Researcher: The target is a GFA family protein from Cyanophyceae: MIGGCLCGAVRYRVTGEPKAIAHCHCRICQRSSGAAFVTWATYAPEQVEWTQGKLKIFASSENADRGFCPNCGTPIAFFTFENRSDRRELSEIDLTVCSLDRPDSLAPQFHIWTSSQRKWIHLHDLLPHHPEDA

The starting minibinder is: GRREELVRELEELLKDPDFRKILSQAVKAAGGEPEEFLEKLKKNEKQLAEFLEWLETVQKAFREALEKGDEEMIEYILIIMASNVQYVREKLSQ

Predicted complex (target, then binder):
């Protein structure tokens, strides 16, 4: 599958199946995107190839970076790191499902951080809800 | 123990032949074999508990969709079941 930002400056390719596909309702996802929730597909780093351009990075915590297009601002990636004895190691890459060229190729599996879900969001999608992480 | 109780609850849920059939279809759509998936699931208490809790909700929605002839909802249920089976299969392979 292939995807990228609105303006075309950043492109990527994923191979294989995601580890998880989730709607995240956390406050950071809401603020960083301006949306009520963000749909993420979780991949191992080797499943993701950056084929054009480079993301701008915002270090949201010691263990997490958020990537977006420096030209158009499209949120694309969430990078999860684990601390190893001698360096910070990338463990997972989450990609925004809606930045895929064919976002309907993936079906979400559950909702996370529903403790921060907006009160005016009512979904009847039969998916499991996790108040925090799954 | 608790795992054996969960296994009995799963088996009771699958006595519904229509629901057993759509779950089997979902497992195949996720690239799995239905009996192998169920065998592995029954051996993992955590995954069994979480999946079963969700399946009970889905089964109620599935029966309502069948009674109404709501083919769009039945297709949607198959899609989300296949996606969740894929997630569970990944967890079971770790």
């Amino acid at each position: 599958m292939i995807g990228g930002c609105l303006c075309g400056a950043v492109r990527y390719r994923v191979t294989g199946e995601p580890k998880a596909i989730a709607h995240c309702h956390c406050r950071i996802c809401q603020r960083s995107s301006g949306a009520a929730f963000v749909t993420w597909a979780t991949y191992a780093p080797e499943q993701v190839e950056w084929t054009q351009g480079k993301l701008k990075i915002f270090a949201s915590s010691e263990n997490a970076d958020r990537g977006f297009c420096p030209n158009c601002g499209t949120p694309i990636a969430f990078f999860t790191f684990e601390n190893r004895s001698d360096r910070r190691e990338l463990s997972e890459i989450d990609l925004t499902v809606c930045s895929l060229d064919r976002p309907d190729s993936l079906a979400p599996q559950f909702h996370i951080w529903t403790s921060s879900q907006r009160k005016w969001i009512h979904l009847h999608d039969l998916l499991p809800h996790h108040p925090e992480d799954a | 123990g608790r795992r054996e109780e969960l296994v009995r609850e799963l088996e009771e849920l699958l006595k519904d032949p229509d629901f057993r059939k759509i779950l089997s279809q979902a497992v195949k759509a996720a690239g799995g074999e239905p009996e192998e998936f169920l065998e592995k699931l029954k051996k993992n208490e955590k995954q069994l508990a979480e999946f079963l809790e969700w399946l009970e909700t889905v089964q109620k929605a599935f029966r309502e969709a069948l009674e109404k002839g709501d083919e769009e909802m039945i297709e949607y249920i198959l899609i989300i079941m296949a996606s969740n089976v894929q997630y569970v299969r990944e967890k079971l392979s770790q």

Modeller: All structures and outcomes here are computed predictions, not laboratory measurements.

Researcher: In the binder, Ala61 on helix 4 rests against the target's Leu126, while Tyr76 on helix 5 lies against the target's Asp125 and hydrogen-bonds to its backbone. How does the A61I, Y76H mutant fare against the starting design?

Modeller: It is predicted to fare far worse, with no reliable placement on the target. Isoleucine may crowd Leu126, or the shorter histidine may miss Asp125.

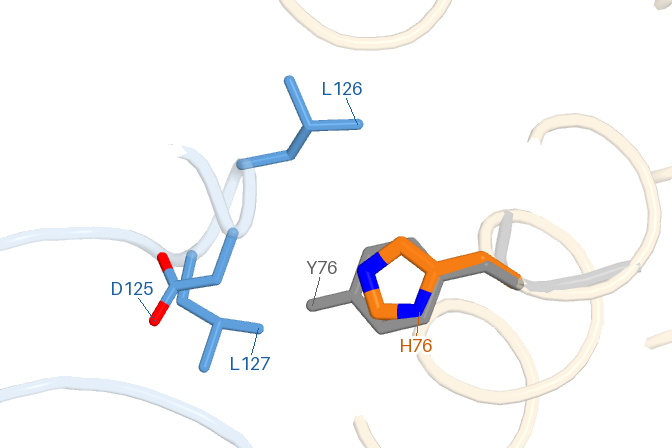
Y76H overlaid on the earlier pose near target Asp125 and Leu126, with the old side chain gray, the new one orange and target residues blue. In every panel, a dashed line is a polar contact in that particular model; the discussion ignores those that don't recur across predictions.

Researcher: The binder's Ser83, on helix 5, sits against the target's Ala107 and hydrogen-bonds to its backbone, while its own backbone bonds to target Gln109. Does S83I tend to improve or spoil binding?

Modeller: It is predicted to spoil it badly, and no convincing complex emerges. Isoleucine lacks the hydroxyl and probably needs more room than this spot offers.

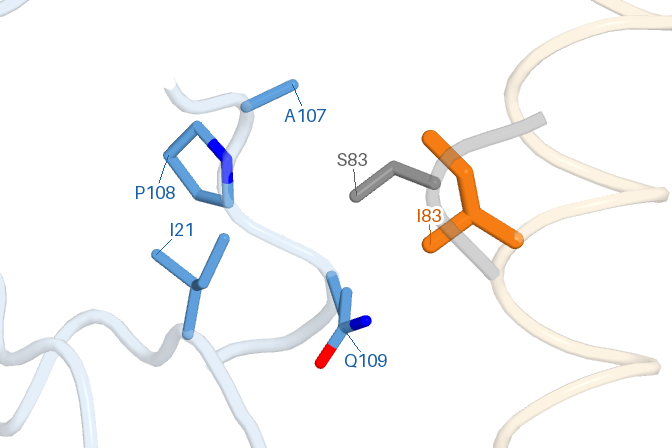
S83I beside target Ala107 and Gln109.

Researcher: On the same helix, Met73 grazes the target's Leu126, and Gln86 touches and hydrogen-bonds to the target's Glu17. How do M73L and Q86H change binding?

Modeller: They erode predicted binding and leave the pose uncertain. Histidine may reach Glu17 less easily than flexible glutamine, though M73L could also contribute.

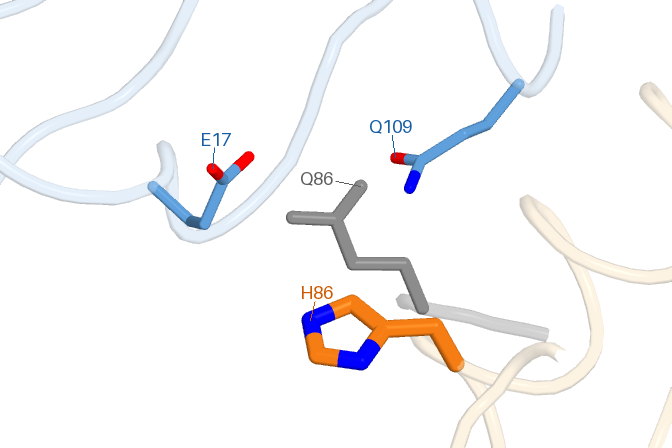
Q86H near target Glu17 and Gln109.

Researcher: The binder's Asn84 lies against the target's Gln109 and hydrogen-bonds to its backbone. Is N84Q harmful or helpful?

Modeller: Helpful, by prediction, so this becomes the best design so far. Glutamine keeps the amide on a longer arm, yet only brushes the target's Gln109 and Pro128. The contacts don't explain the gain.

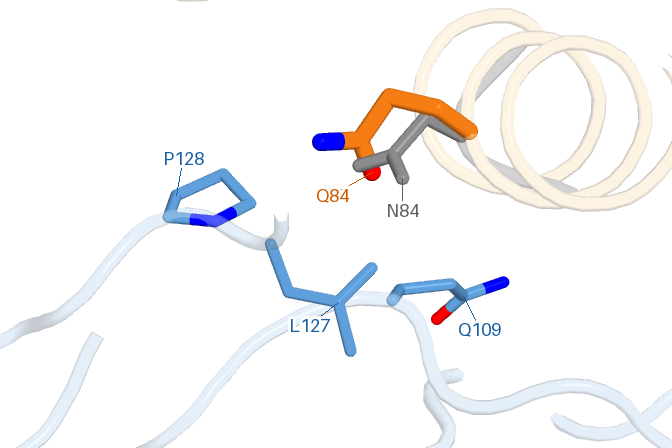
N84Q near target Gln109 and Pro128.

Researcher: M73A and S83M replace the binder's light touch on target Leu126 and its serine bonded to target Ala107. How does this mutant compare with the best design so far?

Modeller: It fares far worse in the prediction, without a dependable pose. Even flexible methionine may be too large at 83, and it lacks the hydroxyl, but M73A's share is unknown.

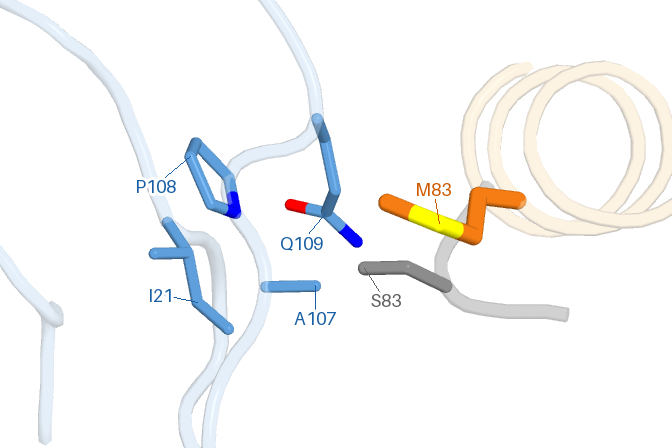
S83M beside target Ala107 and Gln109.

Researcher: On helix 5, Ile79 skims the target's Ala107 and Glu90 has no lasting target contact. Do I79Y and E90F improve or spoil binding?

Modeller: They are expected to improve it, and both are carried forward. Tyr79 rests on Ala107 and hydrogen-bonds to the backbone of target Asp104, while Phe90 lies against target Lys19, presumably along its hydrocarbon stem. Either ring could help by widening the interface.

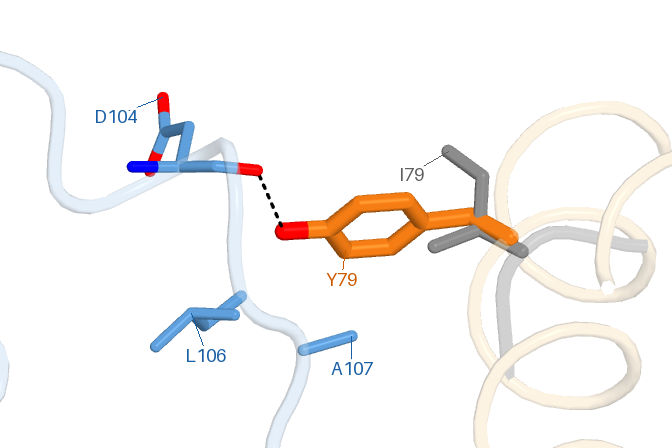
I79Y near target Asp104 and Ala107.

Researcher: In that design, the binder's Gln84 touches the target's Gln109 and bonds to its backbone, and Phe90 rests on target Lys19. What do Q84E and F90Y do to binding?

Modeller: They sharply erode modelled binding, and the binder shifts. Glu84 meets the target's Pro128 and hydrogen-bonds to its His130, while Tyr90 has no stable contact. The binder's Tyr76 leaves target Asp125, and Tyr79 trades its backbone bond to target Asp104 for one to Ala107. Glutamate cannot donate a hydrogen bond as glutamine does, which may encourage the shift.

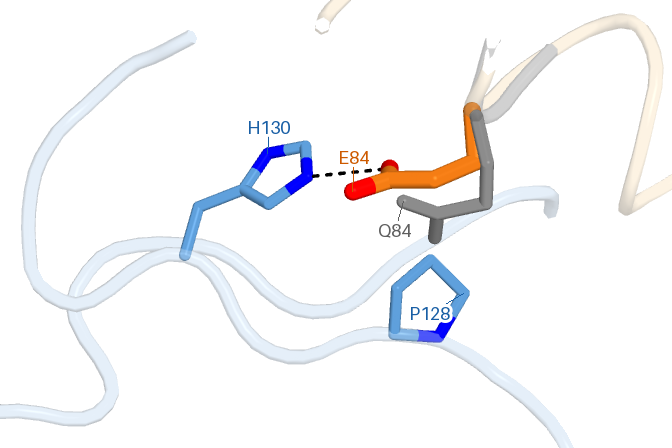
Q84E near target Pro128 and His130, with the old binder overlaid on the new pose.

Researcher: The binder's Trp54, on helix 4, covers the target's Pro128 and hydrogen-bonds to the backbone of its Leu126. Gln86 bonds to target Glu17. Are W54F and Q86K harmful or helpful?

Modeller: Helpful, the prediction says, and both stay. Phe54 gives up the hydrogen bond but still covers Pro128, Lys86 forms a salt bridge with Glu17, and the binder's Thr57 now meets Leu126. The charge pairing, closer packing or both could account for it.

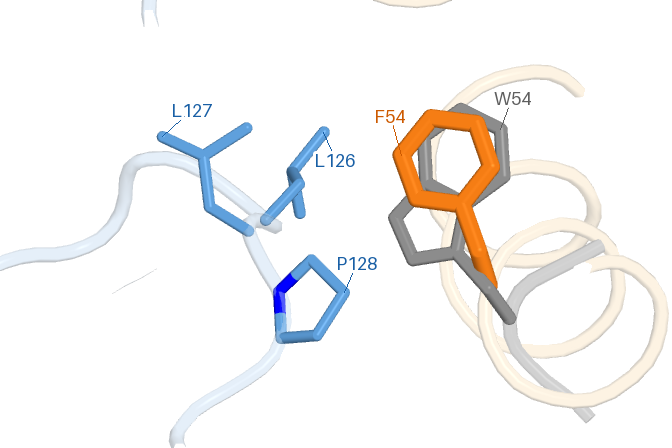
W54F beside target Leu126 and Pro128.

Researcher: The binder's Ser83 hydrogen-bonds to the target's Ala107 and Gln109, and Tyr87 spans the target's Ala20, Gln109 and Phe110. How does the S83G, Y87S mutant fare?

Modeller: Far worse than the best design so far, as predicted. Gly83 keeps only the backbone bond to Gln109, Ser87 touches only Gln109, and the binder's Lys86 stops resting against target Glu17. New contacts elsewhere apparently cannot make up for the missing hydroxyl at 83 and ring at 87.

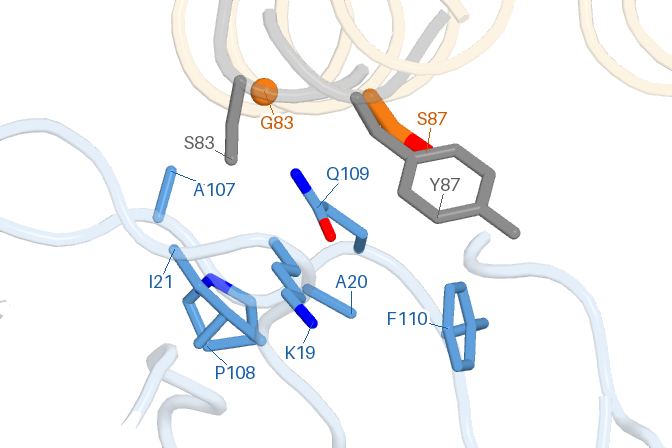
S83G and Y87S near target Ala20, Ala107, Gln109 and Phe110.

Researcher: The binder's Ala29, on helix 2, and Ala82, on helix 5, make no persistent target contact, and Met73 grazes target Leu126. Do A29E, M73K and A82V tend to improve or spoil binding?

Modeller: Together they improve predicted binding, giving a new best design so far. Glu29 and Val82 still make no lasting contact, and Lys73 only brushes Leu126, so the contacts offer no explanation.

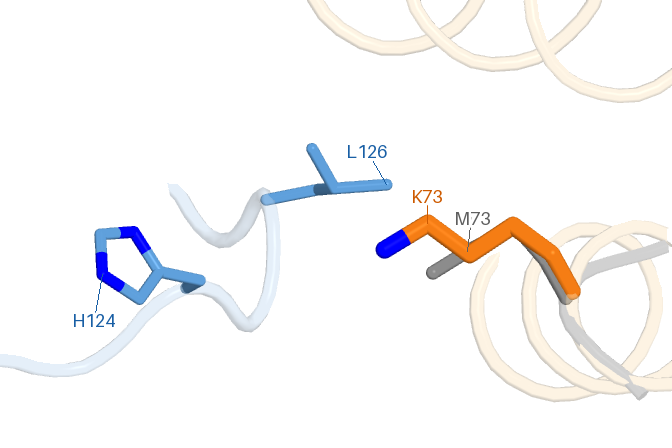
M73K near target His124 and Leu126.

Researcher: The binder's Tyr76 bonds to the target's Asp125, Ser83 to its Ala107 and Gln109, and Lys86 to its Glu17. How do Y76E, S83V and K86A change binding?

Modeller: They erode computed binding severely, and no trustworthy pose remains. Each is a plausible cause: glutamate brings negative charge toward Asp125, valine lacks the hydroxyl, and alanine cannot form the salt bridge.

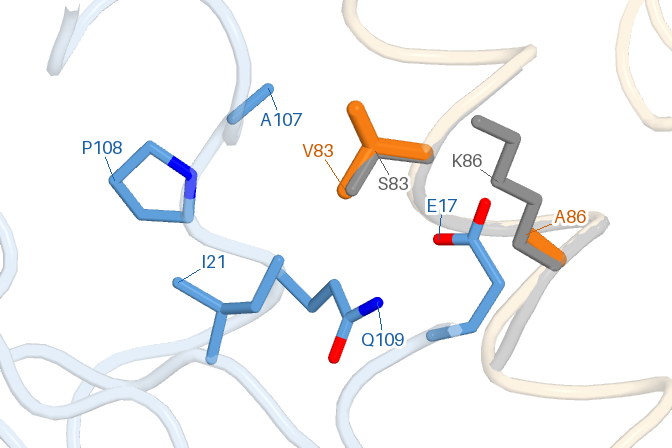
S83V and K86A overlaid on the earlier pose near target Glu17, Ala107 and Gln109.

Researcher: Are S83L and K86R harmful or helpful, given the serine's bonds to target Ala107 and Gln109 and the lysine's salt bridge to target Glu17?

Modeller: Very harmful in the prediction, with no clear placement. Arginine keeps the positive charge, so bulky leucine is the likelier cause, though neither replacement appears alone.

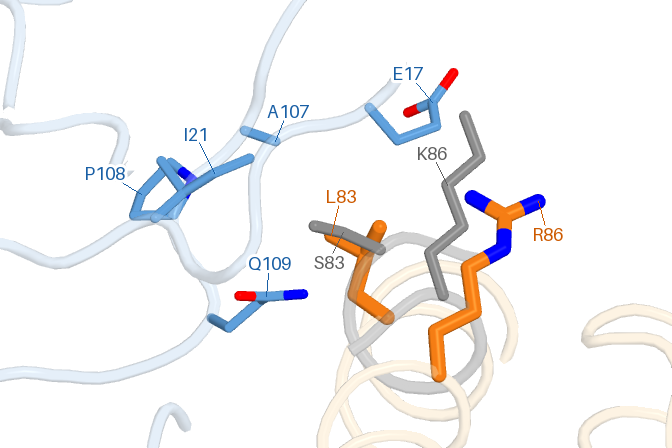
S83L and K86R near target Glu17, Ala107 and Gln109.

Researcher: The binder's Ala61 meets target Leu126, and Tyr87 covers target Ala20, Gln109 and Phe110. How does the A61I, Y87I mutant fare?

Modeller: It is predicted to fare far worse, in a shifted pose. Ile61 still touches Leu126, but Ile87 moves to the target's Pro18, Lys19 and Ile21. The binder's Phe54 leaves target Pro128, and its Thr57 and Ile80 leave Leu126. Added bulk at 61 or the lost ring at 87 may unseat the helices.

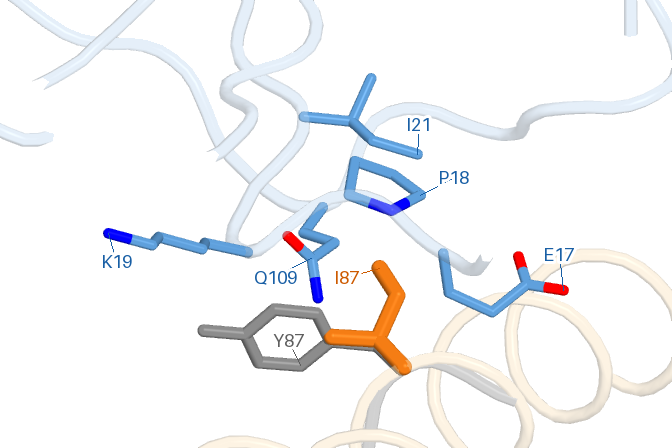
Y87I near target Pro18, Lys19 and Ile21, with the old binder overlaid on the new pose.

Researcher: Do A61Y and S83V improve or spoil binding, replacing the alanine against target Leu126 and the serine bonded to target Ala107 and Gln109?

Modeller: They are expected to spoil it badly, and the pose is unresolved. Both put larger side chains where small ones sat against the target, so either may crowd it.

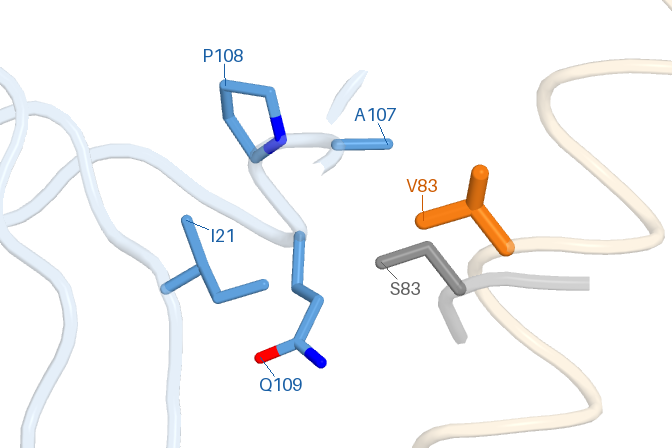
S83V beside target Ala107 and Gln109.

Researcher: The binder's Phe54 covers target Pro128, Tyr76 bonds to target Asp125, and Ser83 to target Ala107 and Gln109. What do F54V, Y76W and S83T do?

Modeller: They greatly erode modelled binding, leaving no credible pose. Threonine retains a hydroxyl, but its extra methyl may not fit. Swapping out the rings at 54 and 76 could equally be responsible.

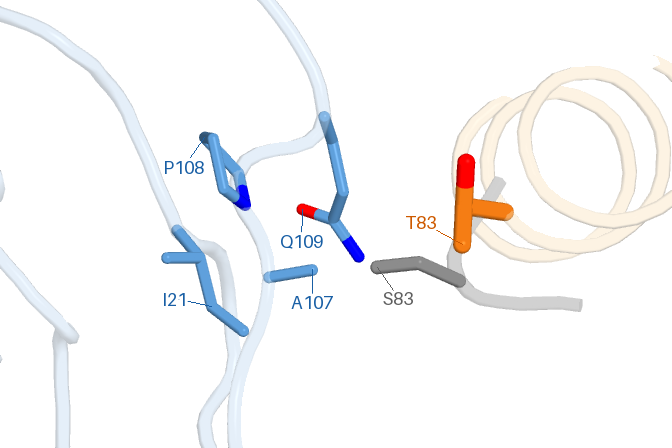
S83T beside target Ala107 and Gln109.

Researcher: The binder's Lys73 brushes target Leu126, Ser83 bonds to target Ala107 and Gln109, and Gln84 leans on that same Gln109. Are K73T, S83F and Q84S harmful or helpful?

Modeller: Strongly harmful, by prediction, and the binder finds no definite position. A phenyl ring probably overfills the serine's space, although the other replacements may add to the loss.

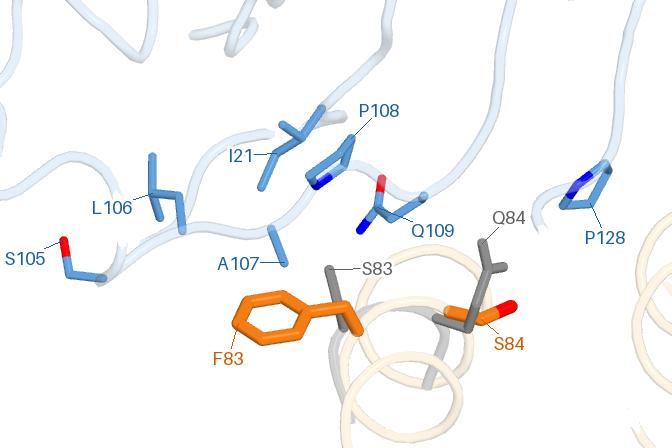
S83F and Q84S near target Ala107, Gln109 and Pro128.

Researcher: The binder's Tyr79 bonds to target Asp104, Ile80 nestles against target Leu126 and Leu127, and Ser83 bonds to target Ala107 and Gln109. How does the Y79E, I80V, S83D mutant fare?

Modeller: Far worse in the prediction, with no reliable pose. Carboxylates are poor partners for backbone carbonyl oxygens, which the old hydroxyls probably bonded to, and valine offers the leucines less surface.

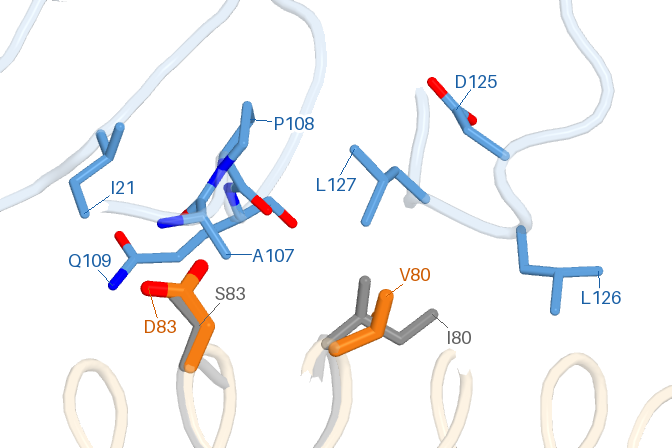
S83D and I80V overlaid on the earlier pose near target Ala107, Gln109, Leu126 and Leu127.

Researcher: The binder's Val58, on helix 4, touches target Leu126, Tyr76 bonds to target Asp125, and Phe90 rests on target Lys19. Do V58I, Y76F and F90L tend to improve or spoil binding?

Modeller: They tend to spoil predicted binding. Ile58 and Leu90 keep their partners, but Phe76 loses the hydrogen bond and only skims Asp125 and Leu126. The missing hydroxyl is a likely cause, though it isn't isolated.

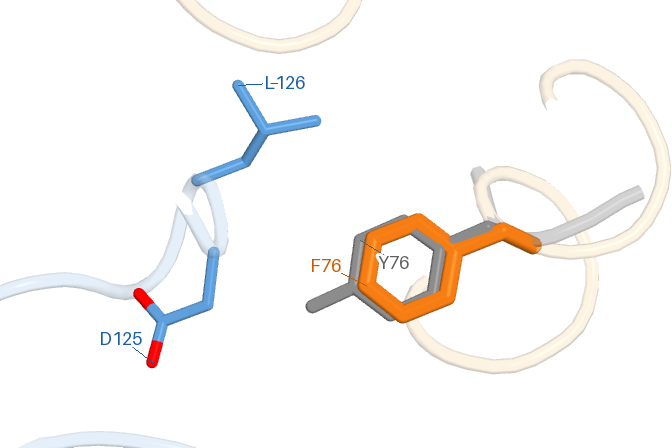
Y76F beside target Asp125 and Leu126.

Researcher: Which design is best overall?

Modeller: The one carrying A29E, W54F, M73K, I79Y, A82V, N84Q, Q86K and E90F, predicted to bind far better than the start and with a confidently modelled interface: GRREELVRELEELLKDPDFRKILSQAVKEAGGEPEEFLEKLKKNEKQLAEFLEFLETVQKAFREALEKGDEEKIEYILYIMVSQVKYVRFKLSQ

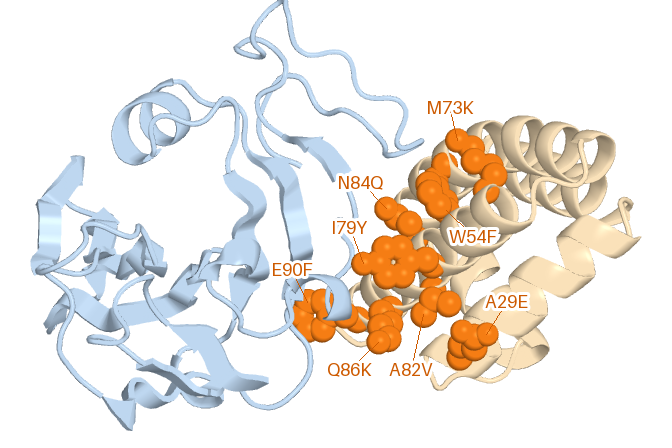
The final complex, with the target pale blue, the binder pale orange and side chains that differ from the start as orange spheres.

Researcher: What does this target want from a binder?

Modeller: The predictions favor serine at binder position 83, small and able to hydrogen-bond to the target's Ala107 and Gln109. Every mutant replacing it fares far worse, though only S83I changes it alone. Beside it, they favor glutamine at 84 against target Gln109, and tyrosine at 87 across target Ala20, Gln109 and Phe110.

They also favor tyrosines at 76 and 79, bonding to the backbone of target Asp125 and Asp104, lysine at 86 opposite target Glu17, and phenylalanine at 90 on target Lys19. The target's Leu126, Leu127 and Pro128 suit a largely nonpolar surface, supplied by the binder's Phe54, Thr57, Val58, Ala61 and Ile80.

They argue against bulk at 61 or 83, acidic side chains at 76, 79, 83 or 84, and losing the tyrosine at 76 or 87. Most of those warnings rest on combined replacements, so each is tentative.